Minibinder mutations against an Aeromonas methyltransferase

A phenylalanine on a β-strand was the landmark of this site on a class I SAM-dependent methyltransferase from Aeromonas. The 90-residue starting binder gathered side chains around that ring, paired its first strand with the target's, and laid its first helix against a neighbouring helical surface. All structures and binding outcomes here were computed, not measured.

Target sequence: MLEPWLEVAPRRLLDVGAGSGRDAAFLAGLNSGNNVVAVEPCHALSALGQHHTRTLAVTWVNDSMPALSHVIGPFDLILLSAVWMHLSLADRPLALARLGELLSPQGYLVLSLRFSVSEQV

Starting binder: MRTREEARRDLAEIARLVKELNLSNVEVIQYDADGDRLHRPLVLRVRTDRNGERVVVEAAGDAPSSEPSPELREILSILGIDYSDVRFRR

Predicted starting complex, target first:
């Protein structure tokens, strides 16, 4: 899944909507030179994530899409894991434009989407 | 939780925005609700080649079939890319 990102040898990574830190921990563990910025607006989730990643190179920022006004780029990889569907239609183009600004010239933006194969609810 | 049709619309919307904003190196990966990759997940990967001259679309899954899925066909139409130019990887 992450092979294309290894082509860029990512050093600064952004995890947007990092939740309890699972993906941020994974990203930090891929390479000892990686530095992950984990963005999570929910303080309860961020507190869990800070504890989970306390021995890893993960910096937690309380911020949110679409503005991400406290996040300083550039990033070699930006991950949106299952967060796109929670953005309003009006916020989606604004969020993508901002993420594009935060990417380094060779950086990768990865979005993962979840849906039910069998049905909704 | 999204239906399959809603996921198709999300992917088409993302493809349109990627084109409008002239983004490159964008990968979209679809999973079912249990976090498993679909048998034939569509991975929209928009990249420039190493010289920055060409947008490349890659799809994940088995070897290419003679016809694109409806989802892939829509995305290719949005991006203006011929199915014969799509690269498949596992």
């Amino acid at each position: 899944m992450l092979e294309p990102w290894l082509e860029v040898a990512p050093r600064r990574l952004l995890d947007v909507g990092a939740g309890s830190g699972r993906d941020a921990a994974f990203l930090a563990g891929l390479n000892s030179g990686n530095n992950v910025v984990a963005v999570e607006p929910c303080h309860a989730l961020s507190a869990l994530g800070q504890h989970h990643t306390r021995t890893l190179a993960v910096t937690w920022v309380n911020d949110s899409m679409p503005a991400l006004s406290h996040v300083i780029g550039p990033f070699d990889l930006i991950l949106l894991s299952a967060v796109w569907m929670h953005l309003s239609l009006a916020d989606r183009p604004l969020a993508l434009a901002r993420l594009g600004e935060l990417l380094s010239p060779q950086g990768y933006l990865v979005l993962s989407l979840r849906f039910s194969v069998s049905e909704q609810v | 939780m999204r239906t399959r049709e809603e996921a198709r619309r999300d992917l088409a919307e993302i493809a349109r925005l990627v084109k409008e904003l002239n983004l490159s190196n964008v990968e979209v990966i679809q999973y079912d609700a249990d976090g498993d990759r679909l048998h034939r997940p569509l991975v929209l990967r928009v990249r420039t080649d190493r010289n920055g001259e060409r947008v490349v679309v890659e799809a994940a899954g088995d070897a290419p079939s003679s016809e694109p899925s409806p989802e892939l066909r829509e995305i290719l139409s949005i991006l203006g890319i011929d199915y014969s130019d799509v690269r498949f990887r596992r």

Each variant was made from the running best and compared with it. Mutations always refer to the binder.

1. V26G/I29A/Y31K altered the first strand, where V26 had rested on target L109 and I29 had made backbone hydrogen bonds to target L111 and L113. Y31 had continued the pairing with target L113 and F115 while lying against S112 and R114. The modelled interface deteriorated sharply, and no reliable pose emerged. Glycine and alanine may have weakened the strand, and lysine may have been repelled by target R114, but the effects could not be separated.

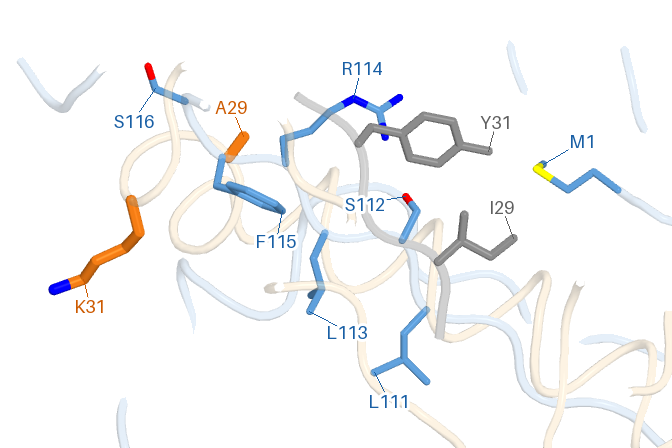
Y31K and I29A near target L111 to S116, with the variant laid onto the earlier pose; old side chains are gray, new ones orange and target residues blue. These views use one predicted model apiece and draw its polar contacts as dashes; some don't hold up in repeat predictions, and the text doesn't count them.

2. D10S replaced a first-helix aspartate that touched target W84 and formed a salt bridge with target R92. The mutation was predicted to be harmless, with no real gain either. Serine only grazed target W84, M85 and L113. The bridge seemed dispensable, perhaps because binder E13 also paired with that arginine. The starting design remained the running best.

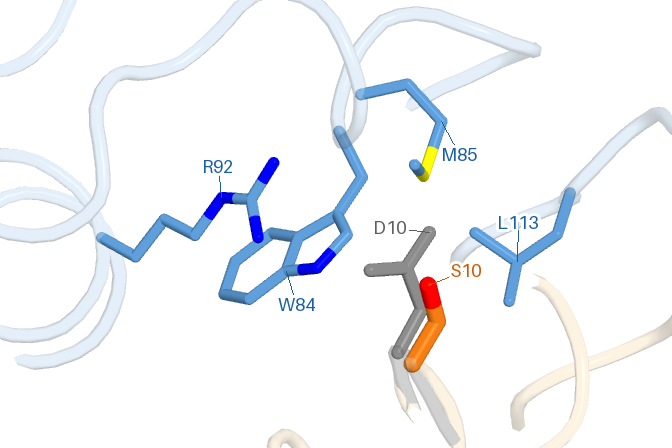
D10S with target W84, M85, R92 and L113.

3. S24R/D32A changed a loop serine that brushed target G107 and a first-strand aspartate that lay against target V117. The modelled interface improved, and both mutations were carried forward. R24 found no lasting contact, while A32 settled against target F115. A small nonpolar group plausibly suited the ring's surroundings better than a carboxylate, though neither mutation was tested alone.

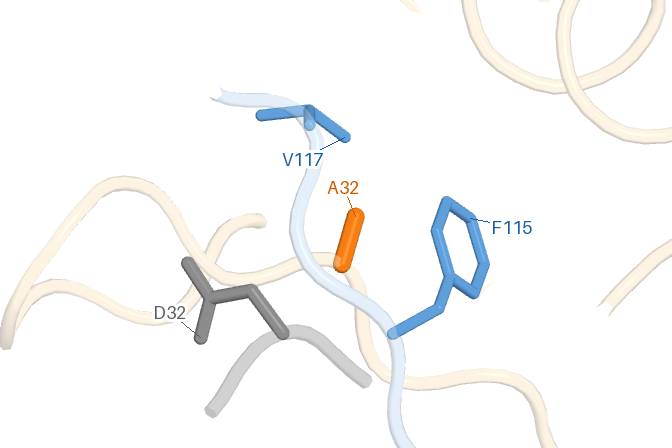
D32A with target F115 and V117.

4. In N22G/E27I/R47T, only the first-strand E27 had been in steady contact, touching target Y108 and pairing its backbone with L109 and L111. The set was predicted to be helpful and became the running best. I27 kept those interactions and also reached target V110, whereas G22 in the loop and T47 in the third strand stayed off the target. Isoleucine favors strands and suits nonpolar neighbours, making it a likely but unproven contributor.

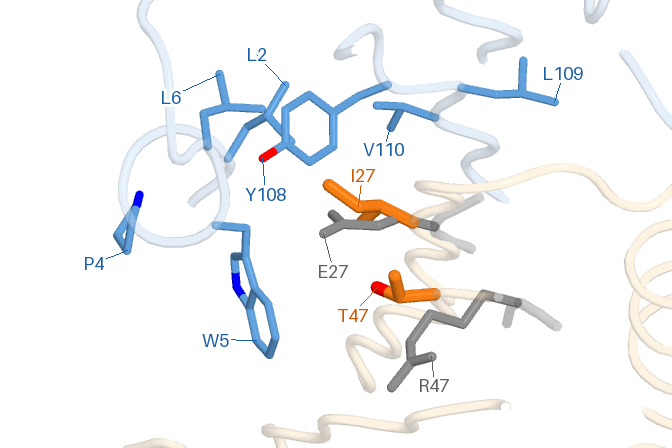
E27I and R47T with target W5, Y108, L109 and V110.

5. A7F/Y31E enlarged a first-helix alanine that touched target F115 and replaced the strand tyrosine lying against target R114. The modelled interface improved again, so both were kept. F7 met target L113, E31 preserved the backbone pairing, and binder I27 now reached target L2 and W5. The new ring may have filled nonpolar space, and the glutamate may have complemented target R114, although this model showed no salt bridge between them.

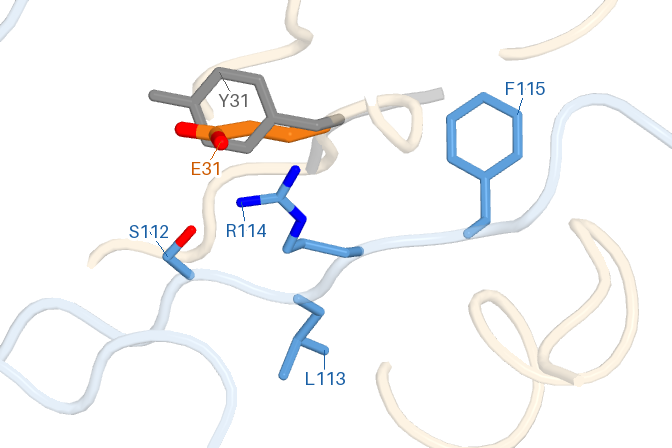
Y31E with target S112, L113, R114 and F115.

6. H39Y exchanged a second-strand histidine that rested on target F115. This mutation was predicted to be helpful and joined the running best. The tyrosine itself had no persistent target contact, but binder F7 gained target F115, I14 gained target L113, and L23 gained target L96. The benefit may have been indirect, through a resettling of the first helix; the contacts at position 39 did not explain it.

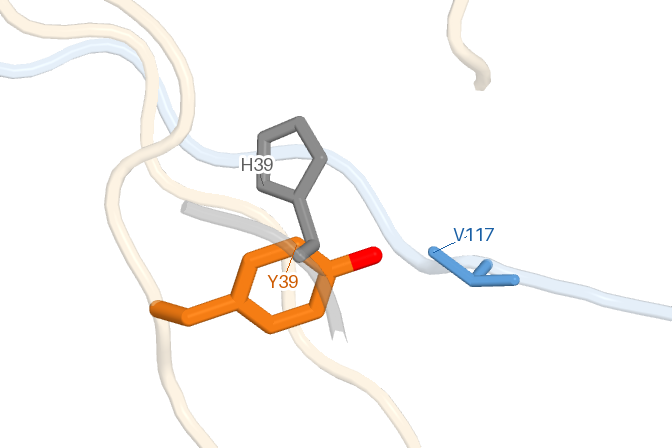
H39Y near target V117, with the old binder laid onto the new pose.

7. E31Y restored the original tyrosine. In the running best, E31 lay against target S112 and R114 and formed a salt bridge with the latter. The reversal was predicted to be very harmful and was dropped. Tyrosine retained the packing and backbone bonds but could not supply the bridge. This single mutation suggested that negative charge mattered more here than aromatic surface.

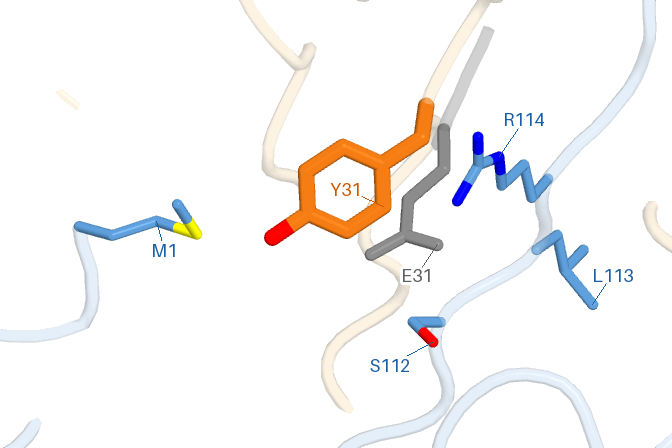
E31Y with target S112, L113 and R114.

8. D34E/L38D lengthened a first-strand aspartate touching target V117 and replaced a second-strand leucine resting on target R114. The modelled interface deteriorated badly, and the pair was discarded. E34 only skimmed target F115, D38 made no steady contact, and binder R2 lost its backbone bond to target S116. An acid near R114 was evidently not enough; the leucine may have been useful for covering the arginine's nonpolar stem.

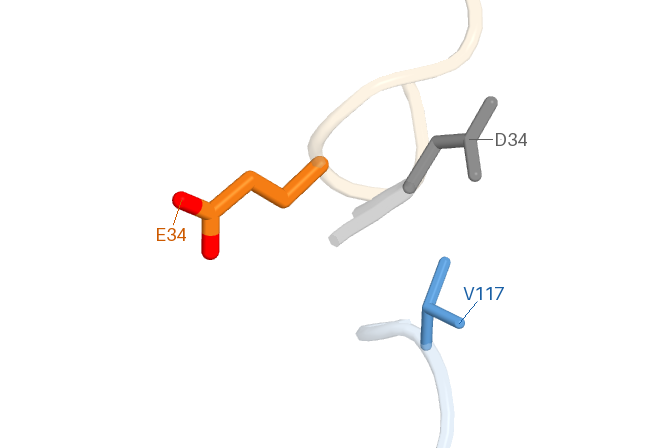
D34E with target V117.

9. N25K/R90Q changed the asparagine just before the first strand and the terminal arginine, which grazed target P4. N25 had hydrogen-bonded to the backbone of target G107, touched Y108 and paired with L109. Together they were predicted to be strongly harmful and were not kept. K25 bonded to target Q106 instead of G107, Q90 lay clear, and binder V26, I27 and V28 each lost packing. The short amide may have been better at seating the start of the strand.

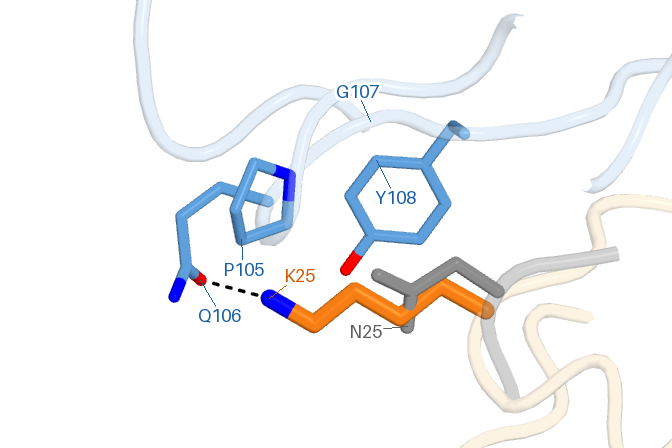
N25K with target Q106, G107 and Y108.

10. I27V/R45Y shortened the isoleucine nestled among target L2, W5, Y108 and V110, and replaced a third-strand arginine lying on target W5. The modelled interface deteriorated greatly, leaving the running best unchanged. Y45 touched target P4, W5 and Y108 and hydrogen-bonded to W5, but V27 no longer reached L2. Binder I29, R40 and V43 also lost target M1. The tyrosine's added contacts may have come at the expense of the fit around the target's N-terminus.

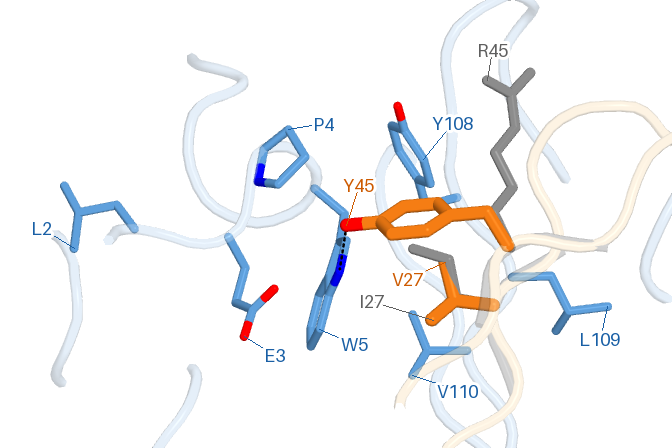
I27V and R45Y with target L2, P4, W5, Y108 and V110.

11. T3I/R4F/V26W altered a loop threonine that brushed target F115, a helix arginine that leaned on the same ring, and the strand valine against target L109. A large deterioration of the modelled interface followed, and none was retained. F4 reached target F115, V117 and Q120, but I3 was out of contact and W26 merely skimmed target Y108 and L109. Binder R2 lost target M85, F115 and S116. Added bulk may have dislodged the binder's N-terminus or fitted poorly at position 26.

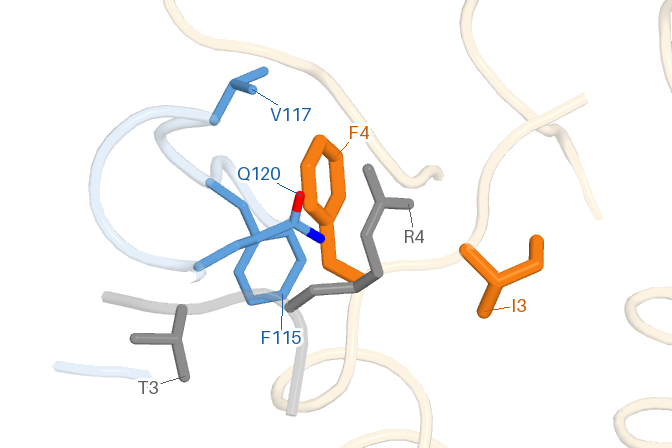
R4F and T3I with target F115, V117 and Q120.

12. L21F enlarged the first-helix leucine that sat on target L96 and A97. It was predicted to be very harmful and was set aside. Phenylalanine kept those neighbours and added target P93, so the local contacts did not explain the result. A rigid ring may have fitted this helical surface less comfortably than leucine.

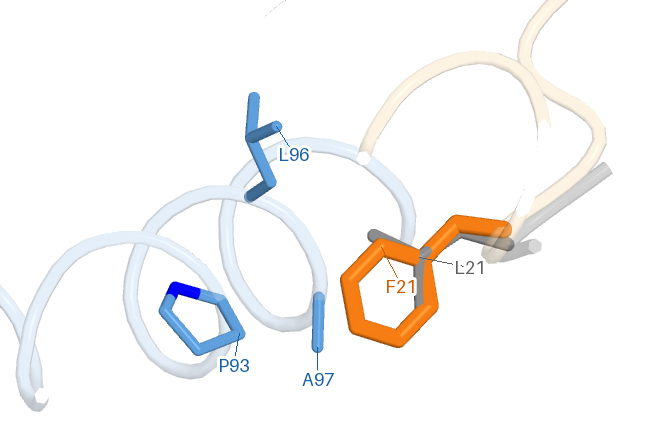
L21F with target P93, L96 and A97.

13. I27V/R45P/R90Y revisited I27 in its nonpolar cluster, R45 on target W5, and R90 at the fringe of target P4. The modelled interface deteriorated severely, and the variant was abandoned. V27 lost target L2 and V110, P45 left W5, and Y90 scarcely met target M1. Proline lacks a backbone NH and may have disturbed the third strand. As in variant 10, positions 27 and 45 changed together, so valine's share was unknown.

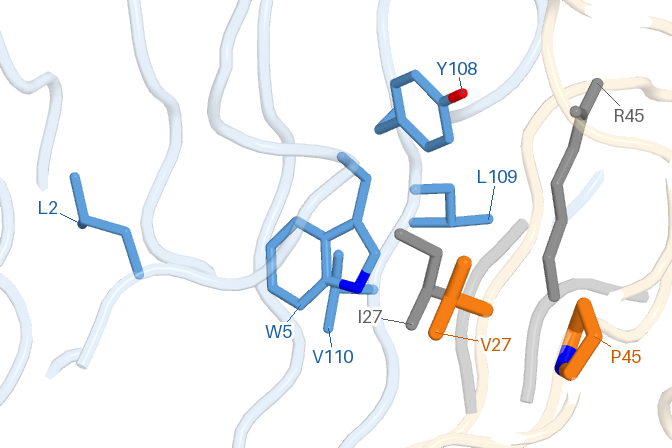
I27V and R45P with target L2, W5, Y108 and V110.

14. V43A trimmed a third-strand valine touching target M1 and W5. The mutation was predicted to be harmful, though less drastically, and was not adopted. Alanine still touched both residues, while binder R40 lost target M1 and binder I29 lost target S112. The smaller side chain probably filled the space less well and gave the strand less support.

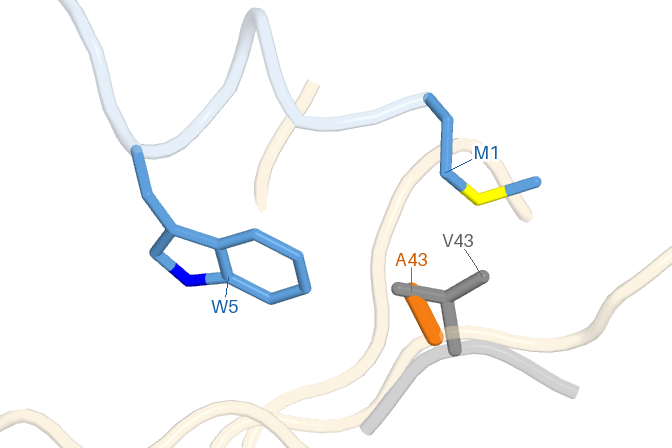
V43A with target M1 and W5.

15. E31F replaced the glutamate that was salt-bridged to target R114. The modelled interface deteriorated steeply, so E31 stayed. Phenylalanine maintained the backbone pairing and lay on target S112 and R114, but the bridge disappeared, and binder A33 and L38 lost the arginine too. The agreement with variant 7 strengthened the case for an acid here.

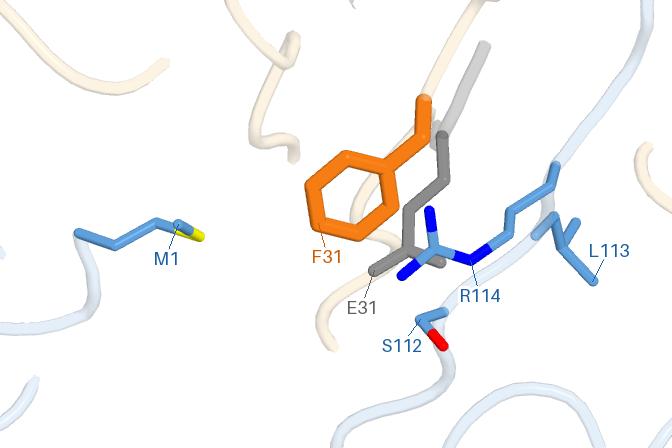
E31F with target S112, L113 and R114.

16. Q30N/R73L shortened a first-strand glutamine resting on target F115 and replaced a second-helix arginine that had no steady target contact. The pair was predicted to be highly harmful and was rejected. N30 lost the ring and only brushed target L113, while L73 remained off the target. Asparagine's shorter reach and weaker strand preference offered an explanation, though an effect of L73 on the binder's fold could not be excluded.

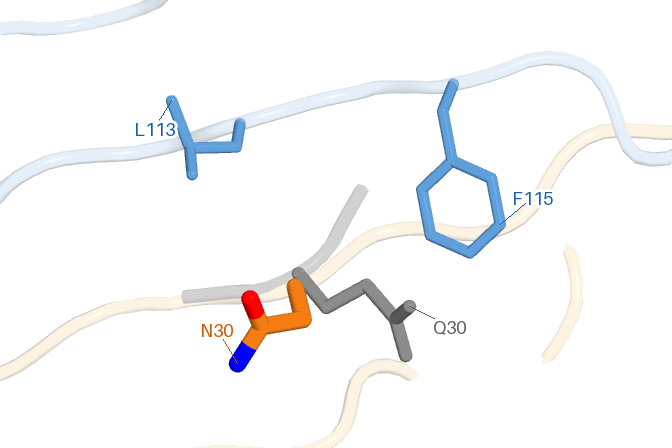
Q30N with target L113 and F115.

The best design overall was variant 6, carrying A7F/N22G/S24R/E27I/Y31E/D32A/H39Y/R47T. Its interface was confidently modelled and far better than that of the start.

Final binder: MRTREEFRRDLAEIARLVKELGLRNVIVIQEAADGDRLYRPLVLRVTTDRNGERVVVEAAGDAPSSEPSPELREILSILGIDYSDVRFRR

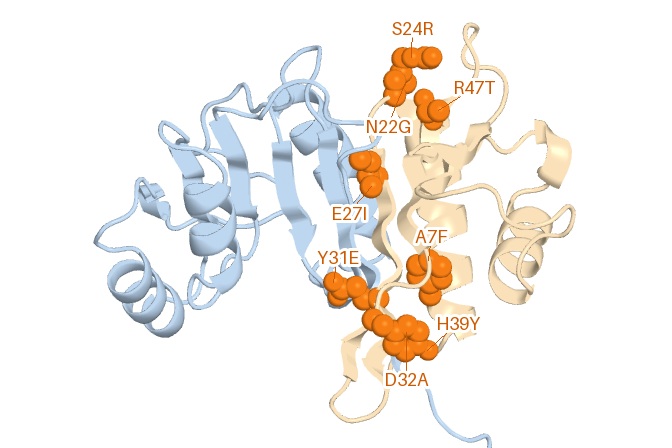
The final complex, with the target pale blue, the binder pale orange and side chains that differ from the start as orange spheres.

The predictions favored a binder whose residues 25 to 33 paired backbone to backbone along target L109 to V117. The best-supported side-chain preference was glutamate at binder position 31, opposite target R114. Target F115 was enclosed by binder R2, R4, F7, Q30 and A32, with tyrosine preferred to histidine nearby at 39. Target M1, L2, W5, Y108 and V110 suited branched nonpolar side chains, namely binder I27, I29 and V43, with R45 lying on the tryptophan. Binder I14, L17 and L21 covered the nonpolar surface around target W84 and L96, whereas the salt bridge from binder D10 appeared optional.

The single mutations predicted to be worth avoiding were an aromatic residue at 31, phenylalanine at 21 and alanine at 43. Less certainly, because they came in combinations, the predictions also disfavored glycine or tryptophan at 26, shorter side chains at 27, 29 and 30, and replacing N25, L38 or R45. Extra contacts from a larger side chain were no guarantee of a better modelled interface.